Nanobody variants against the phosphocarrier protein HPr

Target, bacterial phosphocarrier protein HPr: MRRCEVVIRKAVGLHARPAADFVRKAERFKSKVRLAKDGVWVNGKSILSILTLAAENGSVVVLEVKGEDEKEAFEALKAKLEDDT

Starting nanobody, numbered sequentially along the chain, as is the target: DVQLVESGGGLVQPGGSLRLSCAASGFTSSLKTMGWFRQAPGKEREFIGAINWIWGTTYYAVSEKGRFTISRDNSKNTLYLQMNSLRPEDTAVYYCAASKSASIAIDAEEYNYWGQGTLVTVSS

The two are predicted to dock like this:
Amino acid sequence: MRRCEVVIRKAVGLHARPAADFVRKAERFKSKVRLAKDGVWVNGKSILSILTLAAENGSVVVLEVKGEDEKEAFEALKAKLEDDT
Amino acid sequence: DVQLVESGGGLVQPGGSLRLSCAASGFTSSLKTMGWFRQAPGKEREFIGAINWIWGTTYYAVSEKGRFTISRDNSKNTLYLQMNSLRPEDTAVYYCAASKSASIAIDAEEYNYWGQGTLVTVSS
Repeated sequence: MRRCEVVIRKAVGLHARPAADFVRKAERFKSKVRLAKDGVWVNGKSILSILTLAAENGSVVVLEVKGEDEKEAFEALKAKLEDDT
Repeated sequence: DVQLVESGGGLVQPGGSLRLSCAASGFTSSLKTMGWFRQAPGKEREFIGAINWIWGTTYYAVSEKGRFTISRDNSKNTLYLQMNSLRPEDTAVYYCAASKSASIAIDAEEYNYWGQGTLVTVSS
């Protein structure tokens, strides 16, 4: 299991297109993916669940990845969250 | 090249306090996260907490909340760990670690640079 805390730098936060892009990337991996904000955990492979976080620019989000391919998934998804576009 | 040097370890009685320092030198402009791990005899390295050097945000292991505080002095490129209410179970080698990533990972494998460690012994 791998975990990190990421500050969201995307101008629009983690909404619509960034959330969809994250889910599309996450679905490529077998590992379970979870995201959290303010202690509330959601499924990182569900766009509707991610949208409920209401993560804005500057929000602190926790990424957790667990599974066979967790190393590769964690690196890719961490990079996706760190991307400021 | 980056060097991290811990100091401030020693013998302290149960209930006491201790402040550890970690001085960063060399090519430090690439560092974005700095934090503390510890390793008790026969155990794995355990994440204590870290600070994002850009935003000043901190992230602590759940077990350490309330007793340990991480702080920094940017003018000295120095990271601190204030430890209060120390217990014999806190006896360990304490390591400073740094990463080029702005994300605070709990996994030791995500940290690029390590100090040599400083021993903290909590005993009567």

All structures and changes in binding described here were predicted by a computational model, and none was measured.

Trial 1 made W53L + T57I in the binder's CDR2, and predicted binding was improved over the starting design. Thr57 had only grazed target Glu5 and Val7, whereas Ile57 packed against target Val60, a nonpolar strand residue that suits a hydrocarbon side chain. Position 53 had no steady target contact as either tryptophan or leucine. Nearby, binder Tyr59 gained packing against target Arg3 and Val62. In CDR3, Ser103 lost its packing against target Cys4 and Lys78, and Glu110 lost its salt bridge to target Arg2. The added nonpolar contact around CDR2 may have outweighed those losses, though neither replacement was tested alone. The variant became the running best.

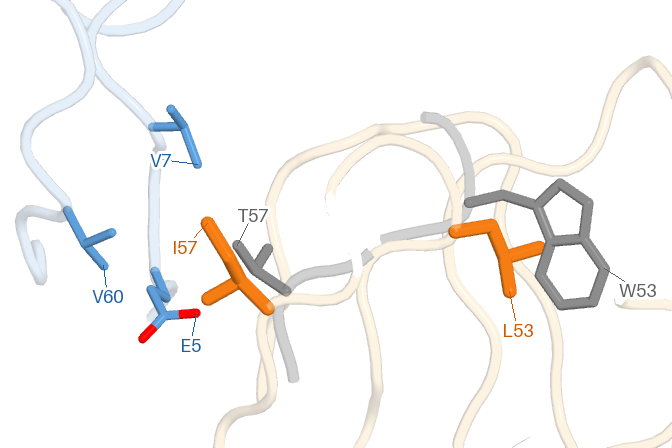
T57I and W53L with target Glu5, Val7 and Val60, showing old side chains in gray, new ones in orange and target residues in blue. Here and below, any dashes link polar atoms that lie close in one sampled model; some don't hold up in repeat predictions, and the text doesn't count them.

Trial 2 introduced A105V + D107Q in CDR3 and ranked better than the running best. Ala105 had scarcely reached target Arg3 and Cys4. The larger Val105 rested against target Cys4 on a strand and Phe74 and Lys78 on a helix, plausibly filling space between the two. Gln107 kept the packing that aspartate had made against target Arg2 and added hydrogen bonds to the backbone of target Met1 and Arg3. An amide can donate hydrogen bonds, which a charged carboxylate cannot. Binder Glu110 lost its salt bridge to target Lys78. Either replacement could have supplied the gain, and both were carried forward.

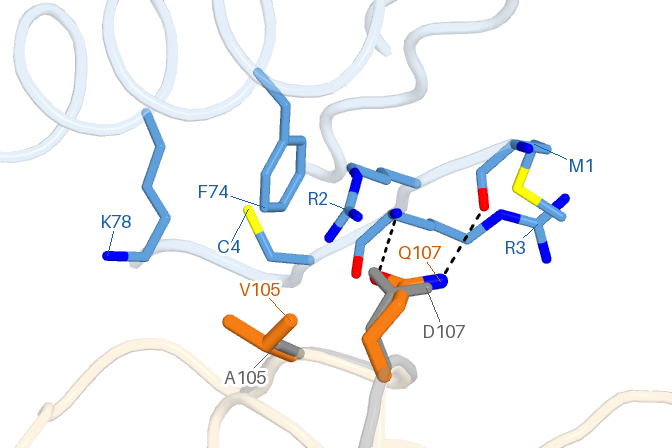
D107Q and A105V with target Met1, Arg2, Arg3, Cys4, Phe74 and Lys78.

In trial 3, T58L + Q107R greatly reduced predicted binding. Binder Thr58 had been at the fringe of target Glu5, while Gln107 had hydrogen bonded to the backbone at the target's N terminus. The variant could not be placed reliably on the target, so its contacts were unknown. A long, positive arginine beside target Arg2 might have brought repulsion and broken those bonds, but Leu58 could also have contributed. Neither replacement was kept.

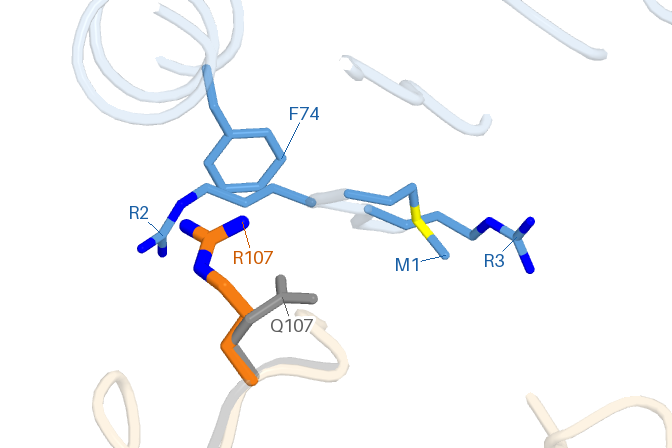
Q107R, laid onto the earlier design's pose, with target Met1, Arg2, Arg3 and Phe74.

Trial 4 tested V105N + I106W, which was computed to be strongly unfavorable. In the running best, Val105 lay against target Cys4, Phe74 and Lys78, and Ile106 packed against target Met1 and Arg3 while pairing its backbone with that of Arg3. No dependable structure of the new complex emerged. A polar asparagine on a largely nonpolar patch and a bulky indole at a backbone pairing were both plausible liabilities, and the trial did not separate them. The running best stood.

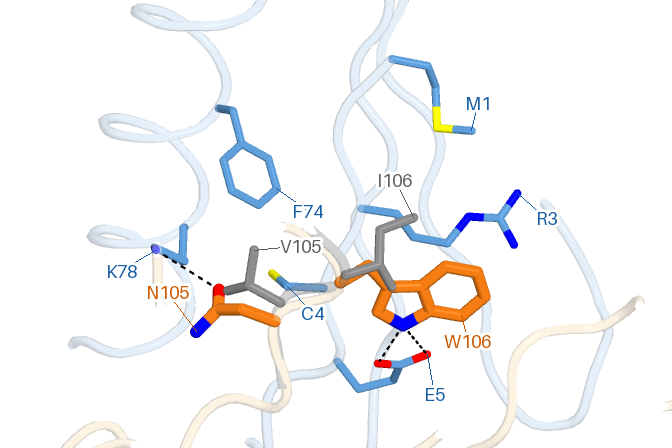
V105N and I106W with target Met1, Arg3, Cys4, Glu5, Phe74 and Lys78.

With I57N + I106Q in trial 5, predicted affinity was much lower. Binder Asn57 still touched target Val60 and added a hydrogen bond to target Glu5. Gln106 retained the backbone bond and packing with target Arg3 but no longer reached target Met1, and its neighbor Gln107 lost its hydrogen bonds to the target backbone. The new polar contact in CDR2 thus came with a loosened CDR3, which may have mattered more. The pair was discarded.

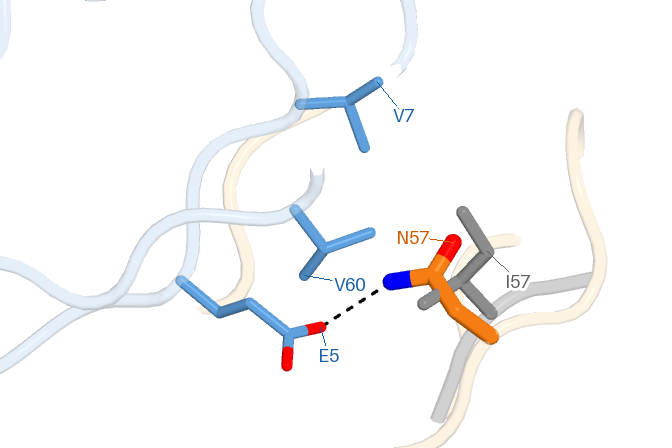
I57N with target Glu5, Val7 and Val60.

Trial 6, the single replacement S103R, ranked far worse and was not kept. Binder Ser103 had hydrogen bonded to Glu82 on the target helix. Arginine might seem a natural partner for that glutamate, yet the model found no convincing bound arrangement. The site probably had room only for a short side chain, and the positive charge of nearby target Lys78 may also have opposed arginine.

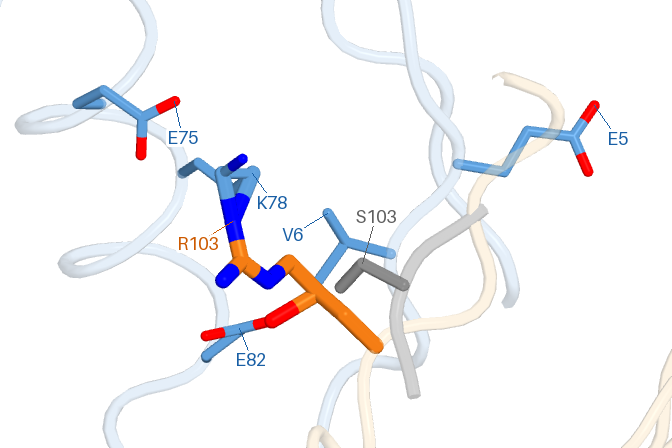
S103R with target Glu5, Val6, Glu75, Lys78 and Glu82.

Trial 7 combined S99G + I106L and left predicted binding essentially unchanged. Binder position 99 made no lasting contact with the target before or after. Leu106 preserved the backbone bond and packing with target Arg3 but gave up packing against target Met1. Binder Gln107 also lost its hydrogen bond to that methionine, while Ser103 gained contact with target Val6. In this combination, another aliphatic residue of the same size appeared harmless at 106, and the contacts with target Met1 seemed dispensable. With no gain, the running best retained Ser99 and Ile106.

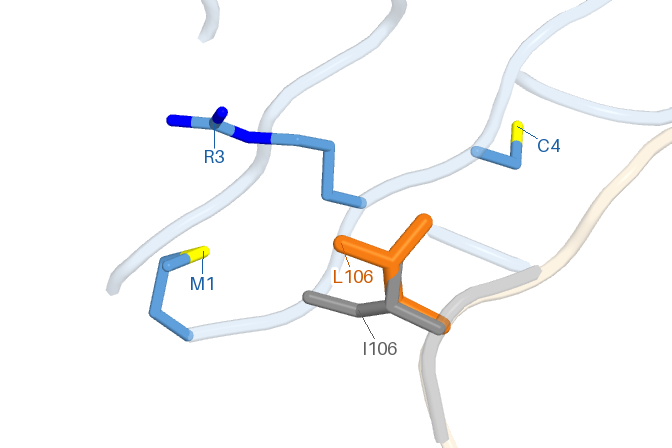
I106L with target Met1, Arg3 and Cys4.

Trial 8 made I106Q alone, and it was predicted to be very harmful. Isoleucine had lain against target Met1 and Arg3, but with glutamine the binder's placement was too uncertain to assign contacts. This replacement was therefore enough to cause a large loss without the I57N that accompanied it in trial 5. Set beside the tolerated leucine, it suggested that position 106 needed an aliphatic side chain against the hydrocarbon stretch of target Arg3, even though glutamine has the same backbone groups available for pairing. Ile106 stayed.

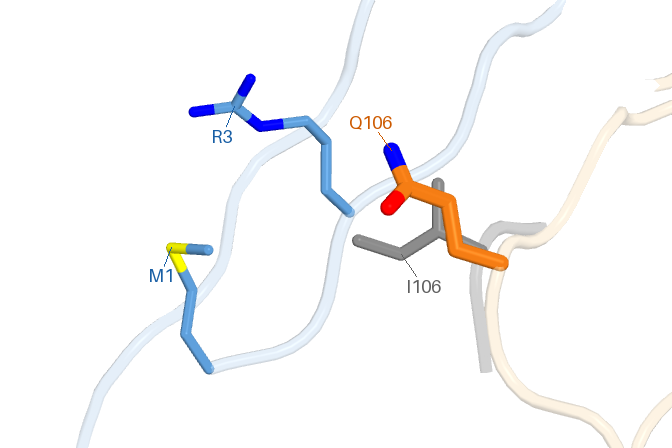
I106Q with target Met1 and Arg3.

In trial 9, I57Y + Q107T ranked far worse than the running best, which was retained. Ile57 had covered target Val60, and Gln107 had bonded to the backbone of target Met1 and Arg3. The prediction gave no trustworthy view of what replaced these contacts. Tyrosine may have been too large for the first site, or the short, branched threonine unable to reproduce the amide's bonds at the second.

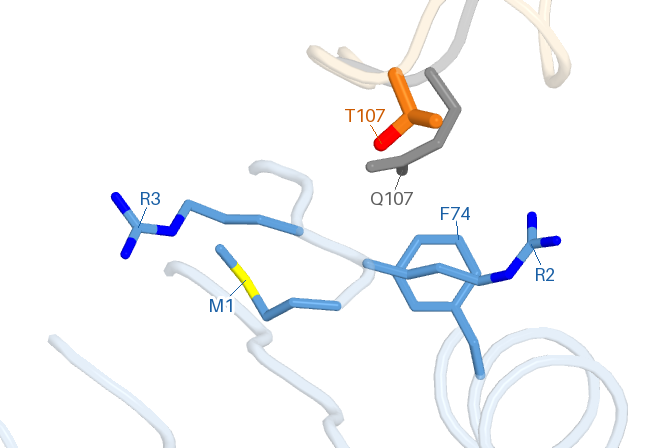
Q107T with target Met1, Arg2, Arg3 and Phe74.

Trial 10 made Q107N, and predicted affinity was higher. Like glutamine, binder Asn107 hydrogen bonded to the backbone of target Met1 and Arg3 and packed against target Arg2, so the contacts alone did not explain the gain. Asparagine carries the same amide on a side chain one methylene shorter, and it may have made those bonds with a better fit or less flexibility. This variant became the running best.

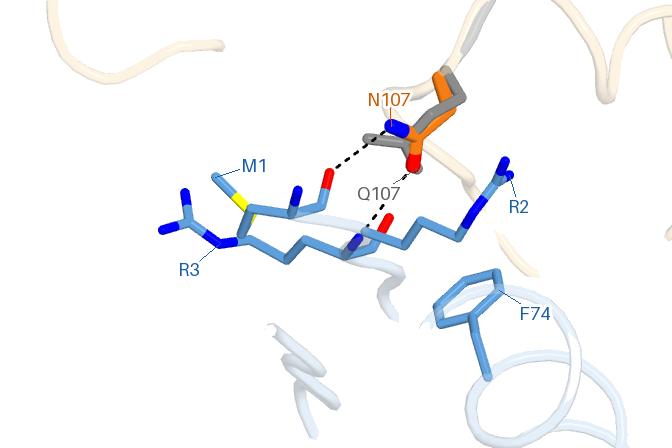
Q107N with target Met1, Arg2, Arg3 and Phe74.

The replacements in trial 11, T58M + S101R, were computed to be highly unfavorable. In the running best, Thr58 only brushed target Glu5, and Ser101 only brushed target Lys78 and Glu82. The variant had no reliably modelled binding mode. Light contact did not necessarily mean room for a long side chain, and arginine would also have brought positive charge near target Lys78. The loss could not be assigned to either replacement, and both were dropped.

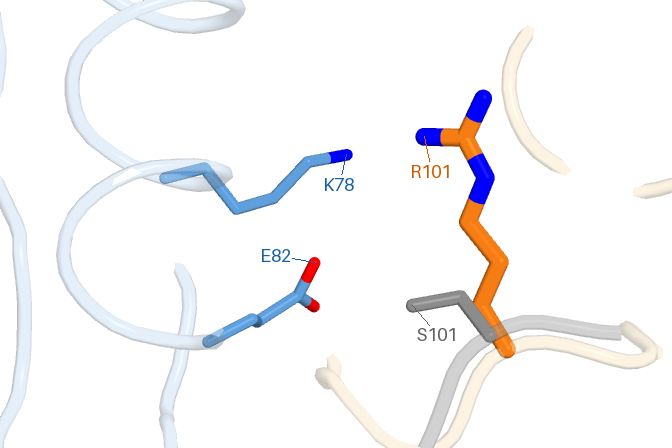
S101R with target Lys78 and Glu82.

Trial 12 paired W55G + N107F, and predicted binding fell sharply. The first replacement removed the indole that had lain against target Val7 and Arg9. The second exchanged the amide bonded to the target's N-terminal backbone for a ring unable to make such bonds. The resulting complex was too uncertain to interpret, but either change could have removed an anchor. The running best was unaltered.

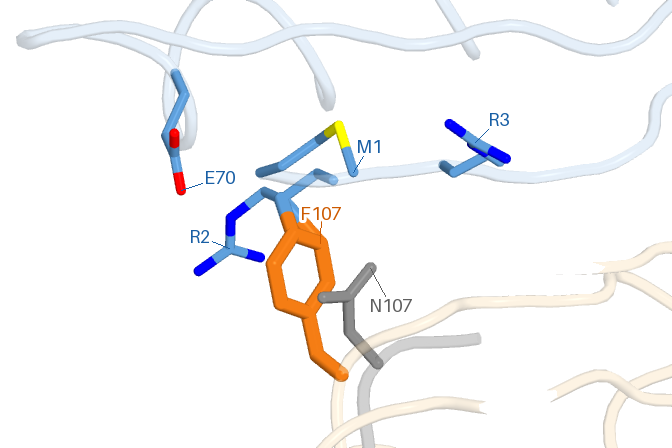
N107F with target Met1, Arg2, Arg3 and Glu70.

Trial 13 repeated S103R, now in the design carrying Asn107, and it again ranked far worse. Serine had still been hydrogen bonded to target Glu82, and the arginine variant once more lacked a credible placement. The agreement across both backgrounds supported the inference that a small polar group suited this spot better than a long cation. Ser103 was kept.

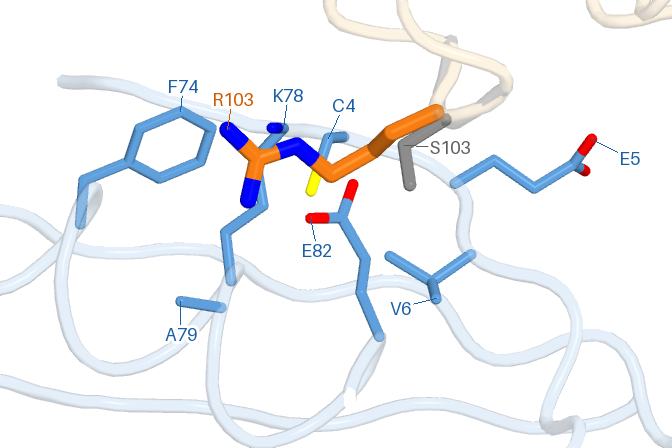
S103R, laid onto the earlier design's pose, with target Cys4, Glu5, Val6, Phe74, Lys78, Ala79 and Glu82.

For trial 14, I104W + I106W gave a much lower predicted affinity. The binder's isoleucines had made backbone hydrogen bonds with target Glu5 and Arg3, respectively, aligning CDR3 along the target strand much as in a beta sheet. The model could not settle on a complex for the variant. Such pairing requires the main chains to approach closely, which one or both tryptophans may have prevented. Neither was carried forward.

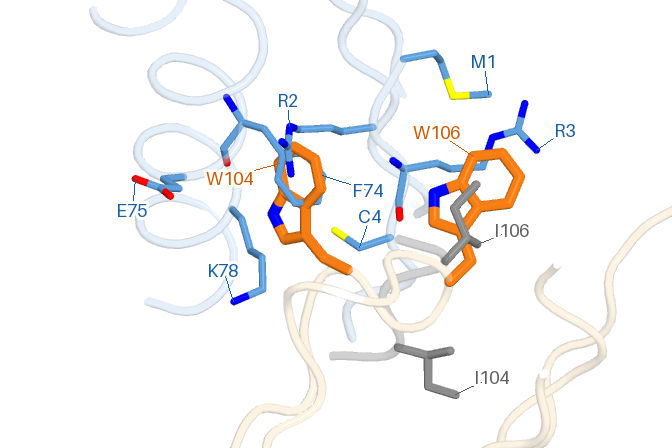
I106W and I104W, laid onto the earlier design's pose, with target Met1, Arg2, Arg3, Cys4, Phe74, Glu75 and Lys78.

Trial 15 tested W55G by itself, and predicted binding was greatly reduced. Where binder Trp55 had packed against target Val7 and Arg9, glycine made no persistent contact. A broad indole can cover a valine and lie along an arginine side chain, and losing that surface was the likely cause, perhaps together with added loop flexibility. This replacement sufficed for a large loss, leaving the effect of Phe107 in trial 12 unresolved. Trp55 remained.

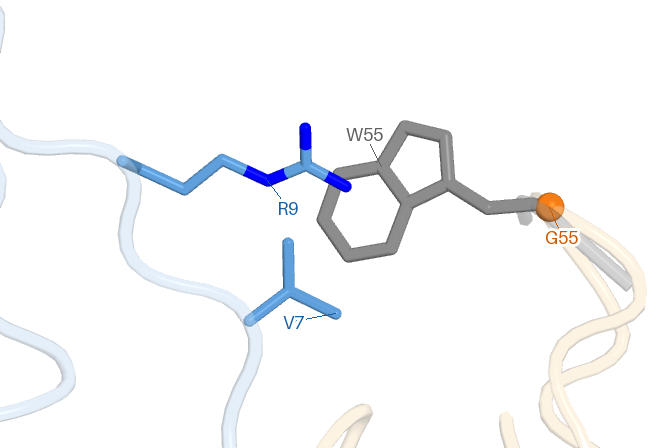
W55G with target Val7 and Arg9.

In trial 16, W55Y + N107D was predicted to be very harmful. No reliable pose showed whether tyrosine could take over the packing against target Val7 and Arg9. Aspartate matched asparagine in size but lacked its donor group for bonding to the target backbone. Since the starting design had formed a modelled interface with Asp107, that residue was not in itself incompatible with the site, and the smaller ring at 55 may have shared responsibility. The running best kept Trp55 and Asn107.

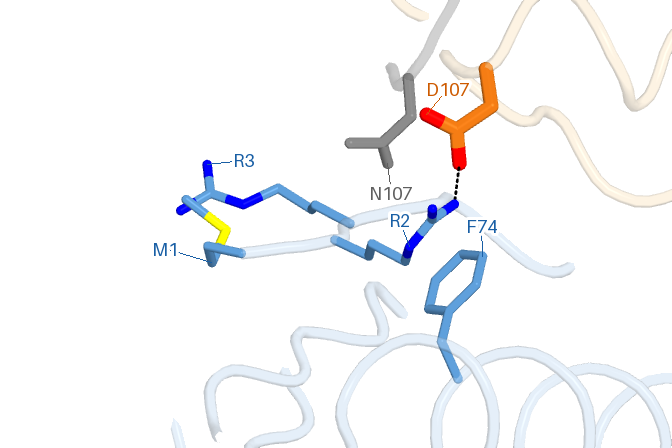
N107D with target Met1, Arg2, Arg3 and Phe74.

Trial 17 made I104L, which ranked far worse and was set aside. The only steady target contact of binder Ile104 had been its backbone bond to Glu5, which leucine could in principle also make, yet the variant could not be positioned with confidence. The contacts did not account for this. One possibility was that beta-branched isoleucine helped hold the loop in an extended shape. The same exchange had been tolerated at 106 in trial 7, so its effect appeared to depend on position.

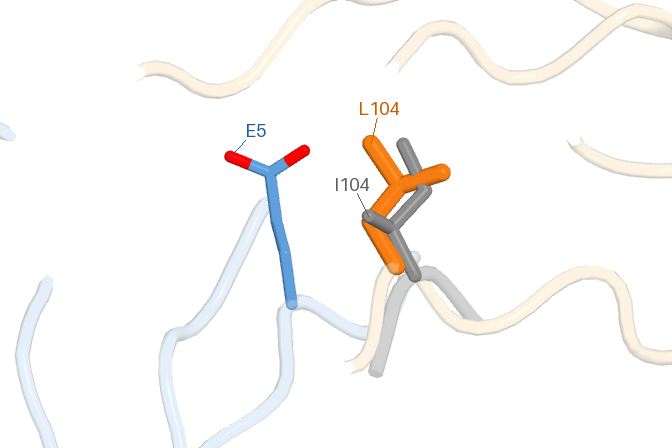
I104L with target Glu5.

Trial 18 made E109D in CDR3, and the replacement was computed to be favorable. Binder Glu109 had formed a salt bridge with target Arg2 in the running best, and Asp109 maintained it. No new contact explained the improvement, although the shorter side chain may have held the same negative charge in a better position or with less freedom of movement. The variant became the running best.

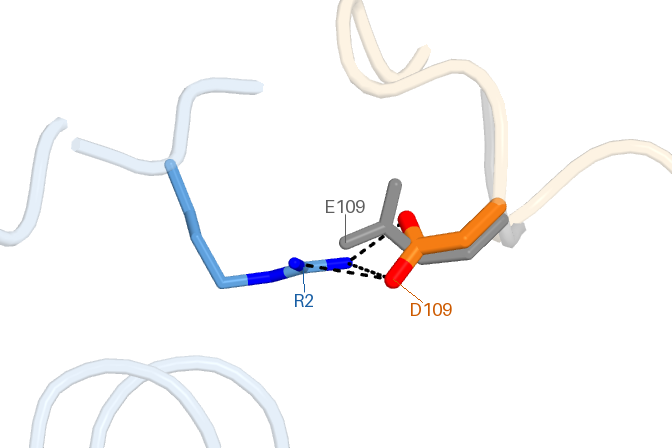
E109D with target Arg2.

With Y59H in trial 19, predicted binding was reduced. Binder Tyr59 had spread across target Arg3, Glu5 and Val62. Histidine kept the packing against Glu5 and added a hydrogen bond to it, but lost touch with the other target residues. The broader coverage of tyrosine over the strands was apparently worth more than the added polar bond, and Tyr59 was retained.

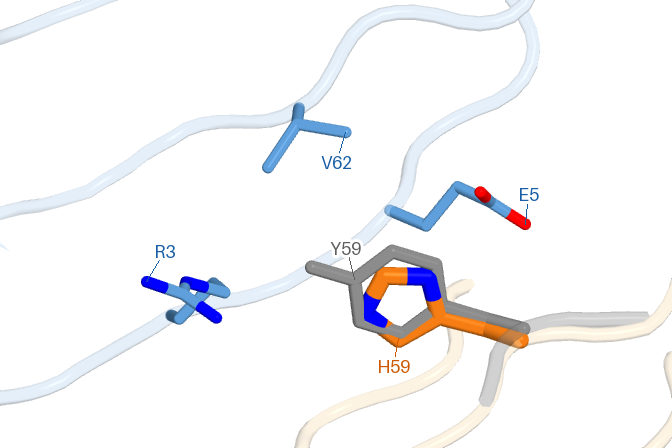
Y59H with target Arg3, Glu5 and Val62.

The best design overall was the variant from trial 18, which differed from the start by W53L + T57I + A105V + D107N + E109D. It ranked far better than the starting design, and its interface was predicted with confidence.

Final sequence: DVQLVESGGGLVQPGGSLRLSCAASGFTSSLKTMGWFRQAPGKEREFIGAINLIWGITYYAVSEKGRFTISRDNSKNTLYLQMNSLRPEDTAVYYCAASKSASIVINADEYNYWGQGTLVTVSS

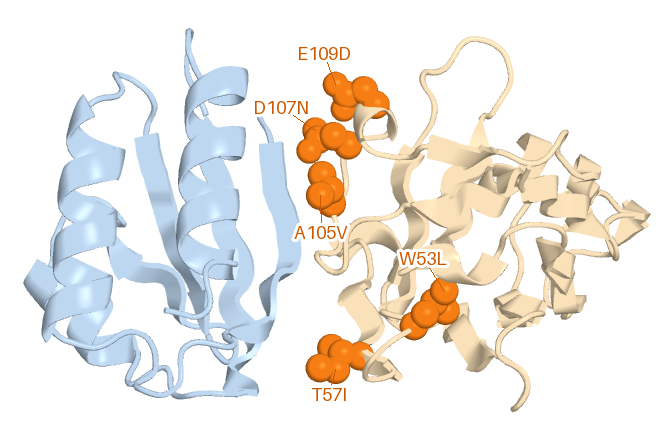
The whole final complex, with the target in pale blue, the binder in pale orange and the side chains that differ from the start as orange spheres.

Taken together, the predictions favored a binder whose CDR3 ran along the target's first strand, with Ile104 and Ile106 pairing backbone to backbone with target Glu5 and Arg3. Position 104 favored isoleucine even over leucine, while 106 accepted either aliphatic residue. Between them, the best design placed a compact nonpolar valine at 105 against target Cys4, Phe74 and Lys78. Short polar side chains were preferred on either side of this segment: serine at 103 for target Glu82, asparagine at 107 for the backbone of target Met1 and Arg3, and aspartate at 109 for target Arg2. Binder Glu110 also formed a salt bridge with that arginine in the final model, though it sat near the like charge of target Glu75.

In CDR2, the predictions favored broad aromatic and nonpolar coverage, with Trp55 on target Val7 and Arg9, Ile57 on target Val60, and Tyr59 across target Arg3, Glu5 and Val62. Support for binder Ile57 and Val105 came only from paired replacements. The clearest things to avoid were removing the side chain at 55, histidine at 59, arginine at 103, leucine at 104 and glutamine at 106. Bulky residues at 58, 101, 104, 106 and 107 also appeared in poorly ranked variants, though always alongside another change. Predicted binding was best served by keeping the backbone pairing and nonpolar packing intact and making the surrounding CDR3 polar contacts with short side chains.